Researcher: The surface this nanobody covers is mostly β-strand, on a bacterial DUF4177 domain-containing protein.

The target sequence is MRYKVVELSIVTDDNIEEVLNTWTPRGWTFESLHFAMGTGSKRPSMAFLFFVRSRDDTSEAGELLGEEGEL

The starting nanobody is QVQLQESGGGLVQAGGSLRLSCAASGRSVSGLVMGWFRQAPGKEREFVAAVRWLSGRTYNADSVKGRFTISRDNAKNTVSLQMNSLKPEDTAVYYCAAFDTDPDEDDNEVYWGQGTQVTVSS

Predicted structure:
């Protein structure tokens, strides 16, 4: 399982949408969004967006053997 | 590779306290964010708290603000989560996590611990 994790330091609807539109067309599947509050903050000061992508696991035999370069 | 080992979970009465610890080994964690996620039965995993290793900046979910405090020990490569004023809704498996968000990498590293059960009884 491969990850893309995007840290968003200015949390707005537009910025979240931009991150989603950047990575999903590149083959990344959105997995989760996590809002984070800084010390003393009254609203989220950051967000983490997790995207996942299968390590090239397209078939049975190649994947089962797990050899480098064969995939 | 980074290996994460949680400890400190258990059963506690509502209003009580627990302290979770997570030790990292294998490689340096200096470029990572380390912290805690939790998952209750039938629910999605949710963010709890994190510390950016290099800067020491900390963050928490709104649901635990003022009750949970994350801290790090640079010398031991350890993060700890002090959980006070525990509520039954805090019952979950707590997972330590370490990850980077480097935009220049093709993908990012994410490491998960095995999880430690926290049960808060009323």
């Amino acid at each position: 399982m491969r990850y893309k994790v995007v840290e968003l330091s200015i949390v707005t609807d537009d910025n979240i949408e931009e991150v989603l539109n950047t990575w999903t067309p590149r083959g990344w599947t959105f997995e989760s969004l996590h809002f984070a509050m800084g010390t003393g903050s009254k609203r989220p000061s950051m967000a983490f967006l997790f995207f996942v992508r299968s390590r090239d696991d397209t078939s049975e035999a190649g994947e089962l053997l797990g050899e480098e370069g064969e995939l | 590779q980074v290996q994460l080992q949680e400890s400190g979970g258990g059963l506690v009465q509502a209003g009580g306290s627990l302290r979770l610890s997570c030790a990292a080994s294998g490689r340096s964690v200096s470029g990572l964010v380390m912290g805690w996620f939790r998952q209750a039965p039938g629910k999605e995993r949710e963010f709890v708290a994190a510390v950016r290793w290099l800067s020491g900046r900390t963050y928490n979910a709104d649901s635990v603000k003022g009750r949970f405090t994350i801290s790090r020990d640079n010398a031991k490569n350890t993060v700890s989560l002090q959980m006070n004023s525990l509520k039954p809704e805090d019952t979950a498996v707590y997972y330590c996590a370490a990850f980077d968000t480097d935009p220049d990498e093709d993908d990012n590293e994410v490491y998960w611990g095995q999880g430690t059960q926290v049960t808060v009884s009323s």

What meets what?

Modeller: The target offers a hydrophobic patch of V5, F48 and F50, with charged R2, K4 and E7 nearby. The binder's CDR3 runs along target residues 2 to 7, while CDR2 and the framework cover the stretch from H34 to T39. Nanobody numbering is sequential along the chain. All structures and outcomes here are computed, and none has been measured.

Researcher: How is binding affected by V33→I?

Modeller: Positively, the prediction says. In CDR1, valine only grazes target F48, whereas isoleucine rests against the ring. Its extra carbon probably fills a small hydrophobic gap. This becomes the running best, and the next step builds on it.

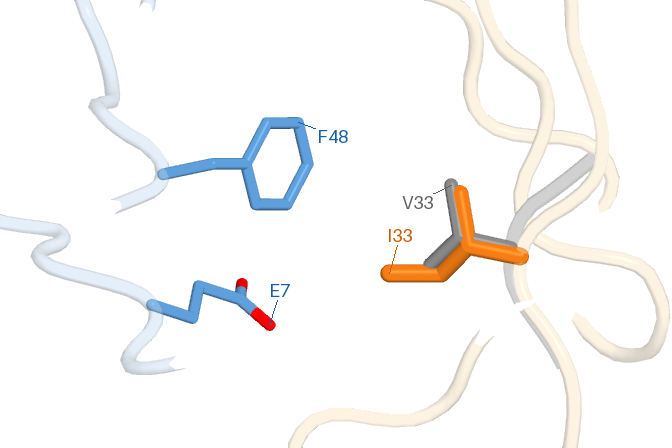
V33→I near target E7 and F48, with the old side chain gray, the new one orange and target residues blue. Only one of the repeated predictions is pictured each time, with dashes for its possible hydrogen bonds; a bond that most other predictions lack is treated as absent in the text.

Researcher: Would ordering Y59→N give me a better binder than I have now?

Modeller: No, a far worse one is predicted. This CDR2 tyrosine lies against target A36 and M46, and with asparagine the binder has no reliable placement. A small polar amide is probably poor cover for those nonpolar side chains. Y59 stays.

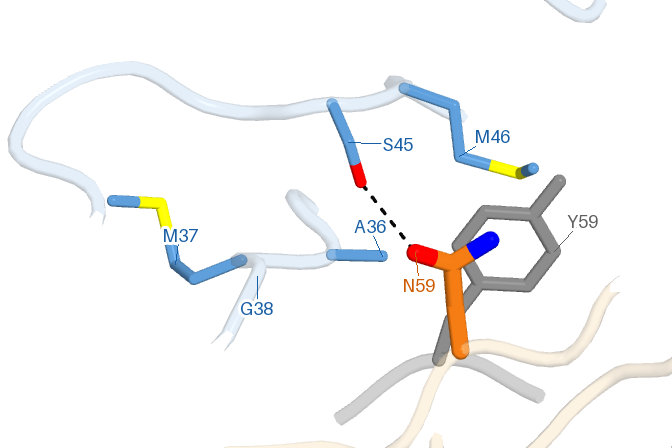
Y59→N beside target A36, M37, G38 and M46.

Researcher: Does D100→L/D102→S tend to improve or spoil binding?

Modeller: It is expected to spoil it badly. These CDR3 aspartates only brush the target, D100 at V5 and D102 at K4, yet the variant cannot be placed with confidence. Such faint contacts don't explain the loss; loop shape or charge may matter. Both aspartates remain.

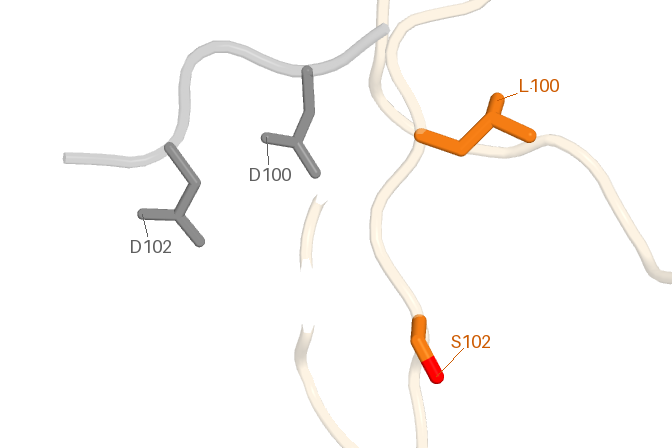
D100→L/D102→S laid onto the earlier pose, with no target residue close enough to draw.

Researcher: Could T101→A/D107→I weaken the interaction?

Modeller: Yes, the predicted weakening is large, and no dependable complex emerges. In CDR3, T101 sits against target V5, E7 and F48 and hydrogen-bonds to E7. D107 forms a salt bridge with target R2 and leans on W28. The replacements offer neither hydroxyl nor charge, so either could be responsible. Neither is kept.

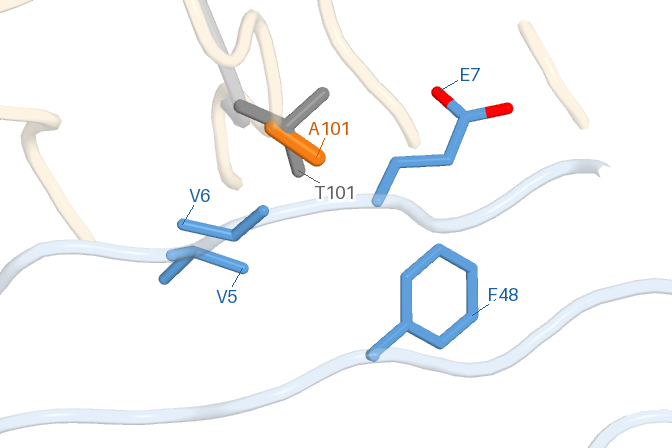
T101→A near target V5, E7 and F48.

Researcher: Hypothetically, would D102→E/N108→D make this binder worse or better?

Modeller: Much worse, as modelled. N108 in CDR3 pairs backbone to backbone with target Y3, lies along K4 and V5, and hydrogen-bonds to V5's backbone. The variant's position is unresolved. Aspartate keeps asparagine's shape but loses its side-chain hydrogen-bond donor, a plausible cause, although lengthening the peripheral D102 could contribute. The running best stands.

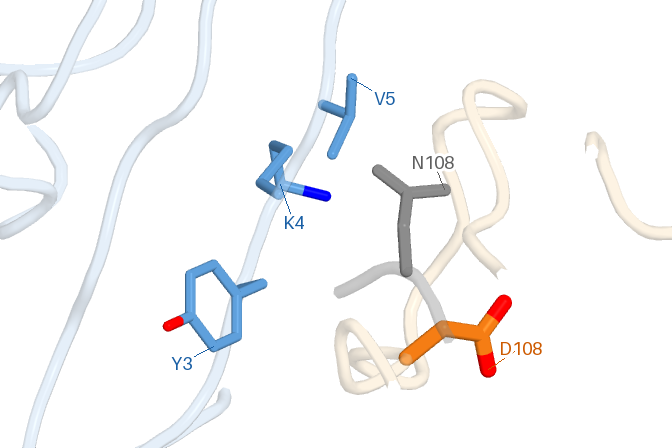
N108→D alongside target Y3, K4 and V5.

Researcher: What does Y59→L/N108→K do to binding?

Modeller: The predicted effect is strongly negative, with no trustworthy pose. Leucine is hydrophobic but lacks the flat ring that covers target A36 and M46. Lysine replaces a short amide with a long, positive chain beside target K4. Either could hurt, and both are dropped.

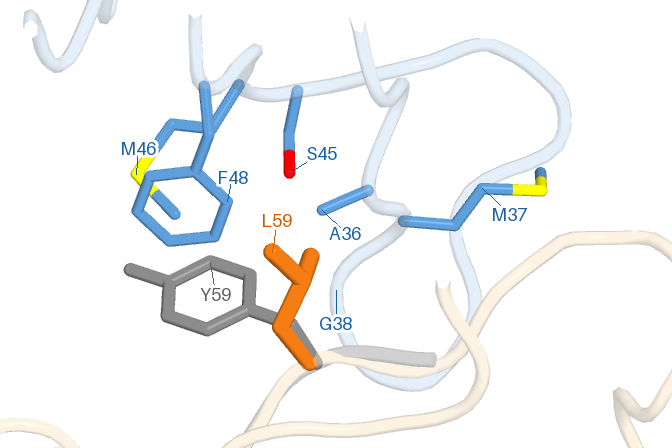
Y59→L laid onto the earlier pose, near target A36, M37 and M46.

Researcher: Would F99→W/N108→G be a better binder to order?

Modeller: No, it is computed to be far worse. F99 in CDR3 rests on target V5, F48 and F50, and tryptophan enlarges that ring. Glycine removes the side chain lying along target K4 and V5 and makes the backbone more flexible. With no convincing complex, this step cannot separate their effects. The pair is discarded.

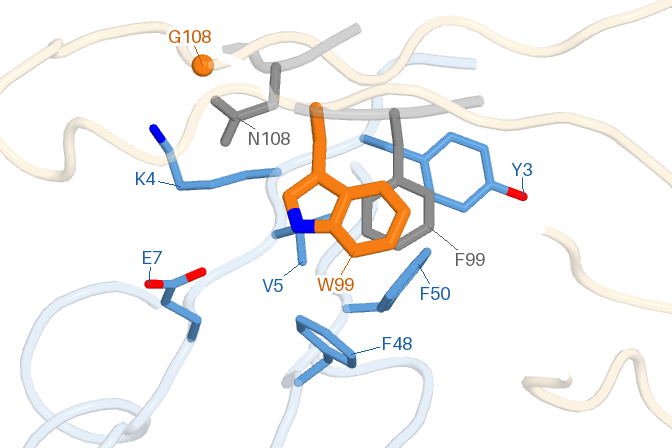
F99→W/N108→G facing target Y3, K4, V5, F48 and F50.

Researcher: Does F99→M alone improve binding or spoil it?

Modeller: It spoils it severely in the prediction, leaving the docking uncertain. Methionine is nonpolar too, but it is a flexible chain. I infer that target F48 and F50 are better matched by a broad, rigid aromatic surface. Methionine is not adopted.

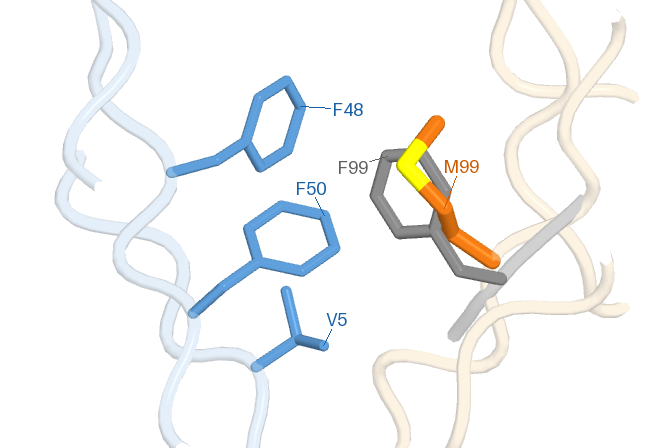
F99→M laid onto the earlier pose, near target V5, F48 and F50.

Researcher: Might D100→I/D106→I weaken binding?

Modeller: Yes, it is expected to weaken it greatly. D100 skims target V5, and D106 makes a backbone hydrogen bond to target K4; afterwards there is no credible pose. Isoleucine could in principle keep a backbone bond, so the contacts leave this unexplained. Bulky, branched residues may reshape CDR3, or the lost negative charge may count. Both are left behind.

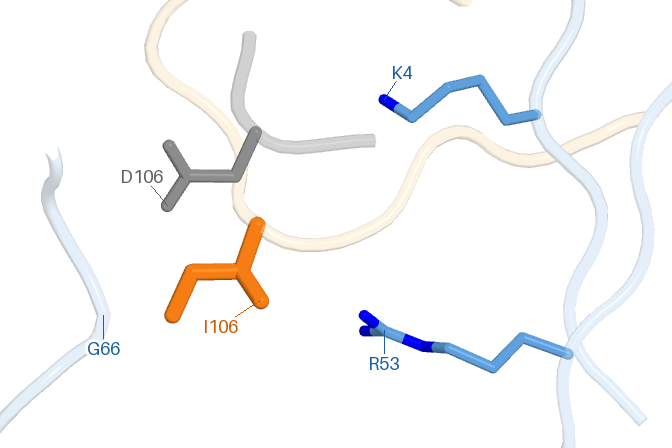
D106→I near target K4, R53 and G66.

Researcher: Would N108→Q make it worse or better?

Modeller: Far worse, by prediction, and the binder finds no settled position. Glutamine keeps the amide and adds just one methylene, which suggests that the fit along target Y3, K4 and V5 depends on asparagine's exact reach. That agrees with the other replacements here, and this time the mutation is isolated. N108 stays.

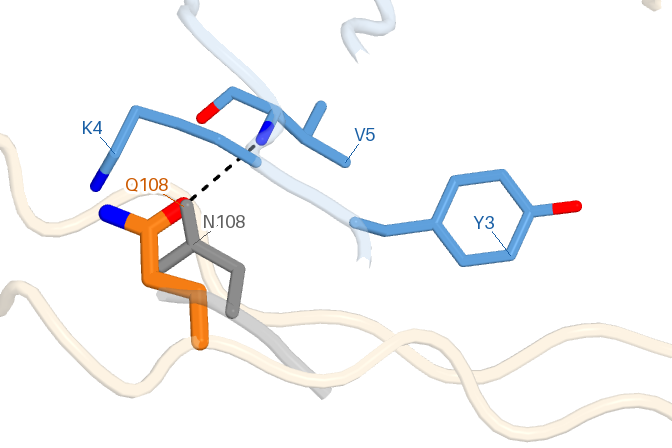
N108→Q beside target Y3, K4 and V5.

Researcher: How does binding respond to Y59→W/T101→I?

Modeller: Very negatively, in the model, with no well-defined complex. Tryptophan puts a larger ring where tyrosine meets target A36 and M46. Isoleucine keeps threonine's branching but lacks the hydroxyl for target E7. Crowding or a lost hydrogen bond could each account for it. The running best is unchanged.

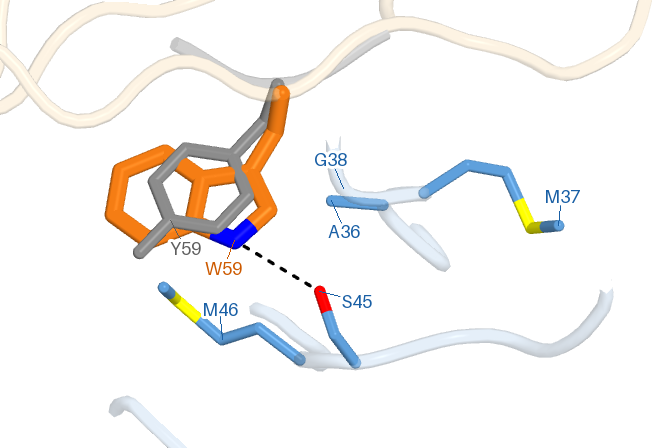
Y59→W near target A36, M37, G38 and M46.

Researcher: Would ordering D107→P get me a better binder?

Modeller: No, expect a much worse one, whose placement cannot be trusted. Aspartate pairs with target R2 and touches W28. Proline has no charge to offer, and it constrains the backbone just before binder N108 pairs with the target strand. Either effect might be enough. Proline is not carried forward.

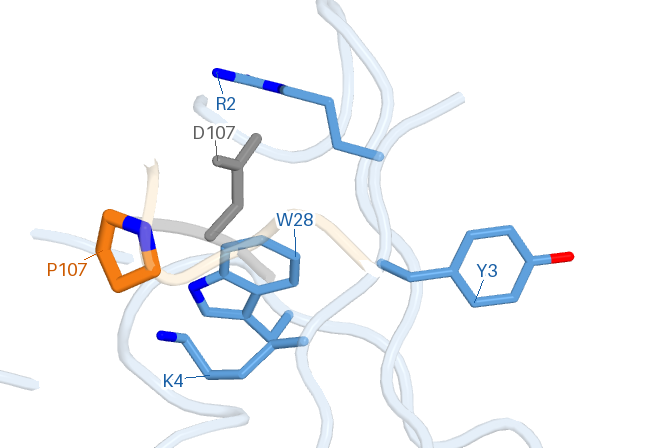
D107→P among target R2, Y3, K4 and W28.

Researcher: Does F99→W/D107→E tend to improve or spoil binding?

Modeller: It is predicted to improve it. W99 keeps an aromatic ring against target F48 and F50, though it gives up V5. E107 preserves the R2 salt bridge and W28 contact, and its longer chain now also lies along R2. Elsewhere, binder Y59 reaches target M37 and G38, and N108 gains a hydrogen bond to target K4 as D106 loses its own.

Both mutations keep their position's chemistry while adding size, though neither can be credited alone. Since tryptophan is accommodated here, glycine looks the likelier problem in F99→W/N108→G. The running best is now V33→I/F99→W/D107→E.

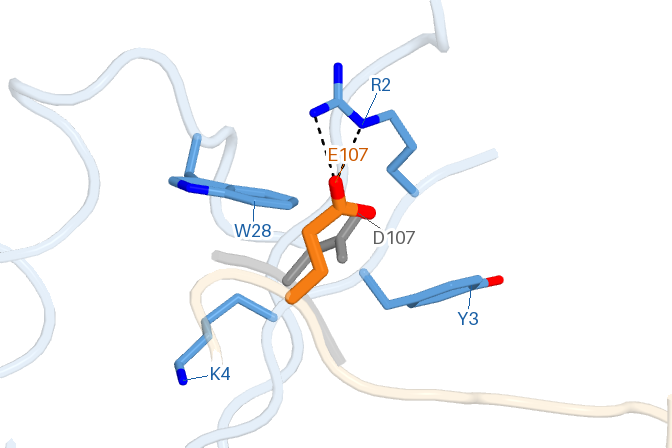
D107→E next to target R2, Y3, K4 and W28.

Researcher: Could V110→I weaken the interaction?

Modeller: Yes, sharply, according to the prediction. This CDR3 valine nestles against target Y3 and F50, and isoleucine yields no reliable arrangement. The same added carbon that helps at binder position 33 perhaps finds no room here. V110 stays.

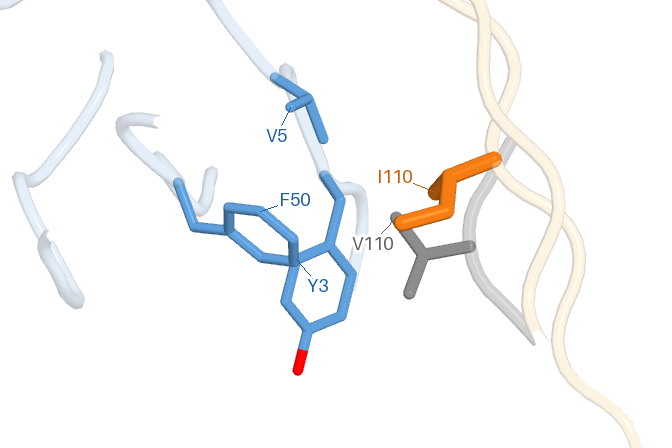
V110→I near target Y3, V5 and F50.

Researcher: Hypothetically, is T58→S/N108→W worse or better?

Modeller: Much worse, as computed, with the binding geometry unresolved. T58 in CDR2 now only skirts target M37, G38 and T39, and serine merely trims a methyl. Tryptophan puts a bulky ring where asparagine hydrogen-bonds along target Y3, K4 and V5. Given the glutamine result I suspect position 108, though this step doesn't isolate it. Neither is retained.

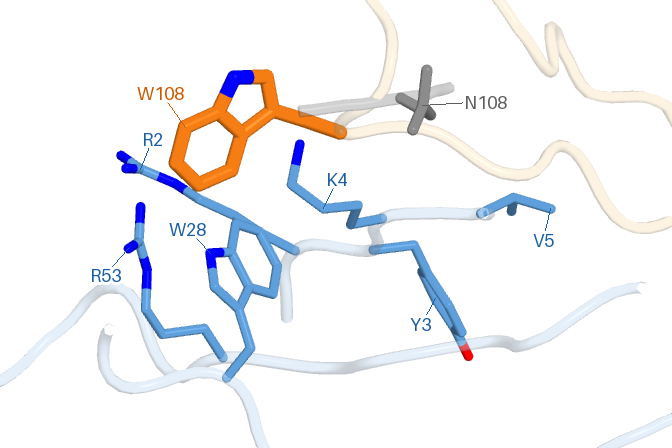
N108→W near target R2, Y3, K4, V5 and W28.

Researcher: How is binding affected by T101→Y?

Modeller: Negatively, and by a large predicted margin. Tyrosine still meets target V5 and E7 and adds V6, but it loses F48, and its hydrogen bond goes to E7's backbone instead. Binder R45 gains a salt bridge with target E31, and binder F47 and W99 pick up target F48 and V5, respectively. However, F47 loses its backbone bond to target H34, and Y59 leaves target G38. The large ring seems to shift the interface, and the new contacts don't compensate. T101 stays.

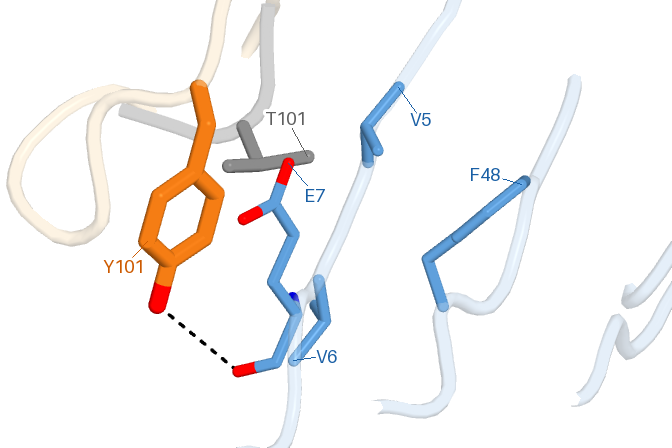
T101→Y beside target V5, V6, E7 and F48.

Researcher: Would T58→S/E107→S give me a better binder?

Modeller: No, a far worse one is predicted. S58 gains hydrogen bonds with target T39, including a backbone pairing, and W99 regains target V5. But S107 loses the salt bridge and hardly reaches target R2, K4 or W28. The bonds from binder F47 to target H34 and from N108 to target K4 also go. Losing the acid is a likely cause, consistent with the proline result, but serine 58 is not cleared. The running best holds.

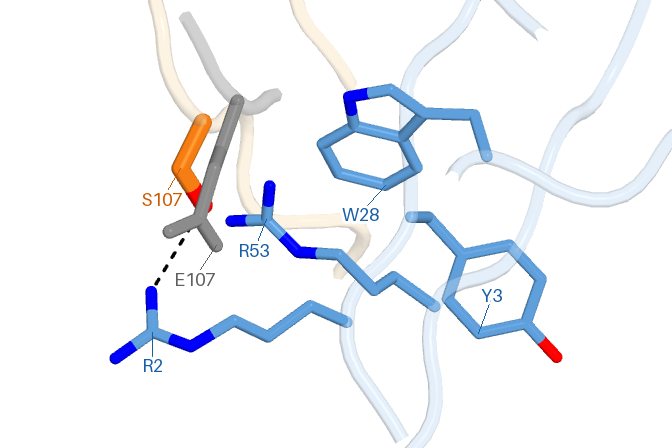
E107→S near target R2, Y3, W28 and R53.

Researcher: Does E107→P/N108→D improve or spoil binding?

Modeller: It is expected to spoil it heavily, and no believable pose results. Proline removes the partner for target R2, while aspartate removes the amide donor beside target K4 and V5. Moving the negative charge one position along apparently cannot stand in for either. Both are dropped.

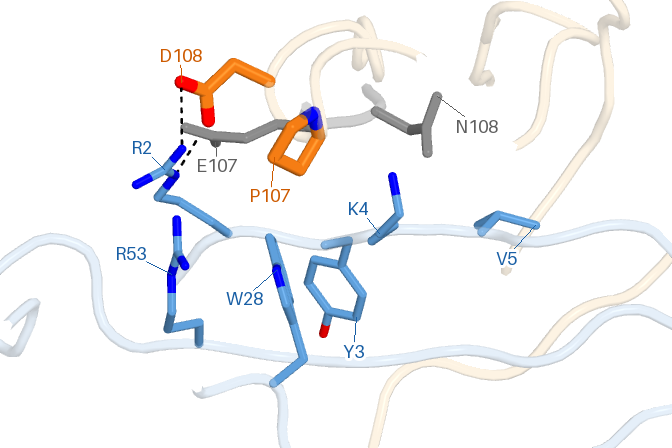
E107→P/N108→D along target R2, Y3, K4, V5 and W28.

Researcher: Which design comes out best overall?

Modeller: V33→I/F99→W/D107→E. It is predicted to bind far better than the start, with moderate confidence in the modelled interface.

Its sequence is QVQLQESGGGLVQAGGSLRLSCAASGRSVSGLIMGWFRQAPGKEREFVAAVRWLSGRTYNADSVKGRFTISRDNAKNTVSLQMNSLKPEDTAVYYCAAWDTDPDEDENEVYWGQGTQVTVSS

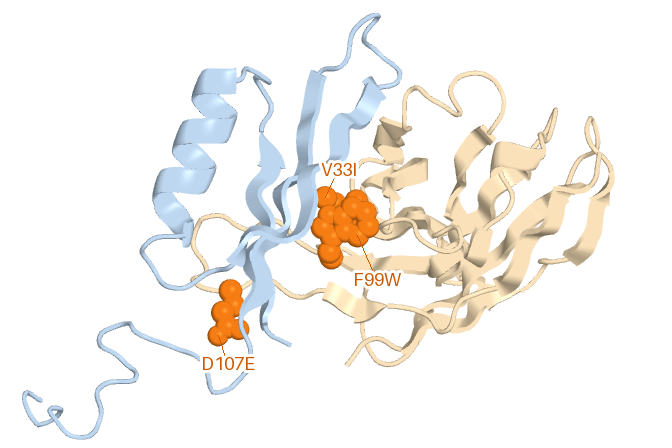
The whole final complex, with the target pale blue, the binder pale orange and the side chains that differ from the start as orange spheres.

Researcher: So what does this target want from a binder?

Modeller: The predictions favor closely fitted hydrophobic cover for target F48 and F50: isoleucine at binder position 33, an aromatic ring at 99 and valine at 110. They favor tyrosine at 59 over target A36 to G38 and M46. Along the target's first strand, they favor an acid at 107 for R2, asparagine at 108 for Y3 to V5, and compact threonine at 101 for E7.

The best design also retains support that these steps never vary. Binder F37 and F47 lie against target H34, R52 forms a salt bridge with target E7, N60 pairs with target M37's backbone, and W112 hydrogen-bonds to target Y3.

The predictions argue against replacing N108, losing the ring at 59 or 99, removing the charge at 107, or adding bulk at 101 or 110. Stripping CDR3's other aspartates also looks risky, though that evidence comes only from paired mutations. The predicted gains come from modest enlargements that keep a position's chemistry, and only at some positions.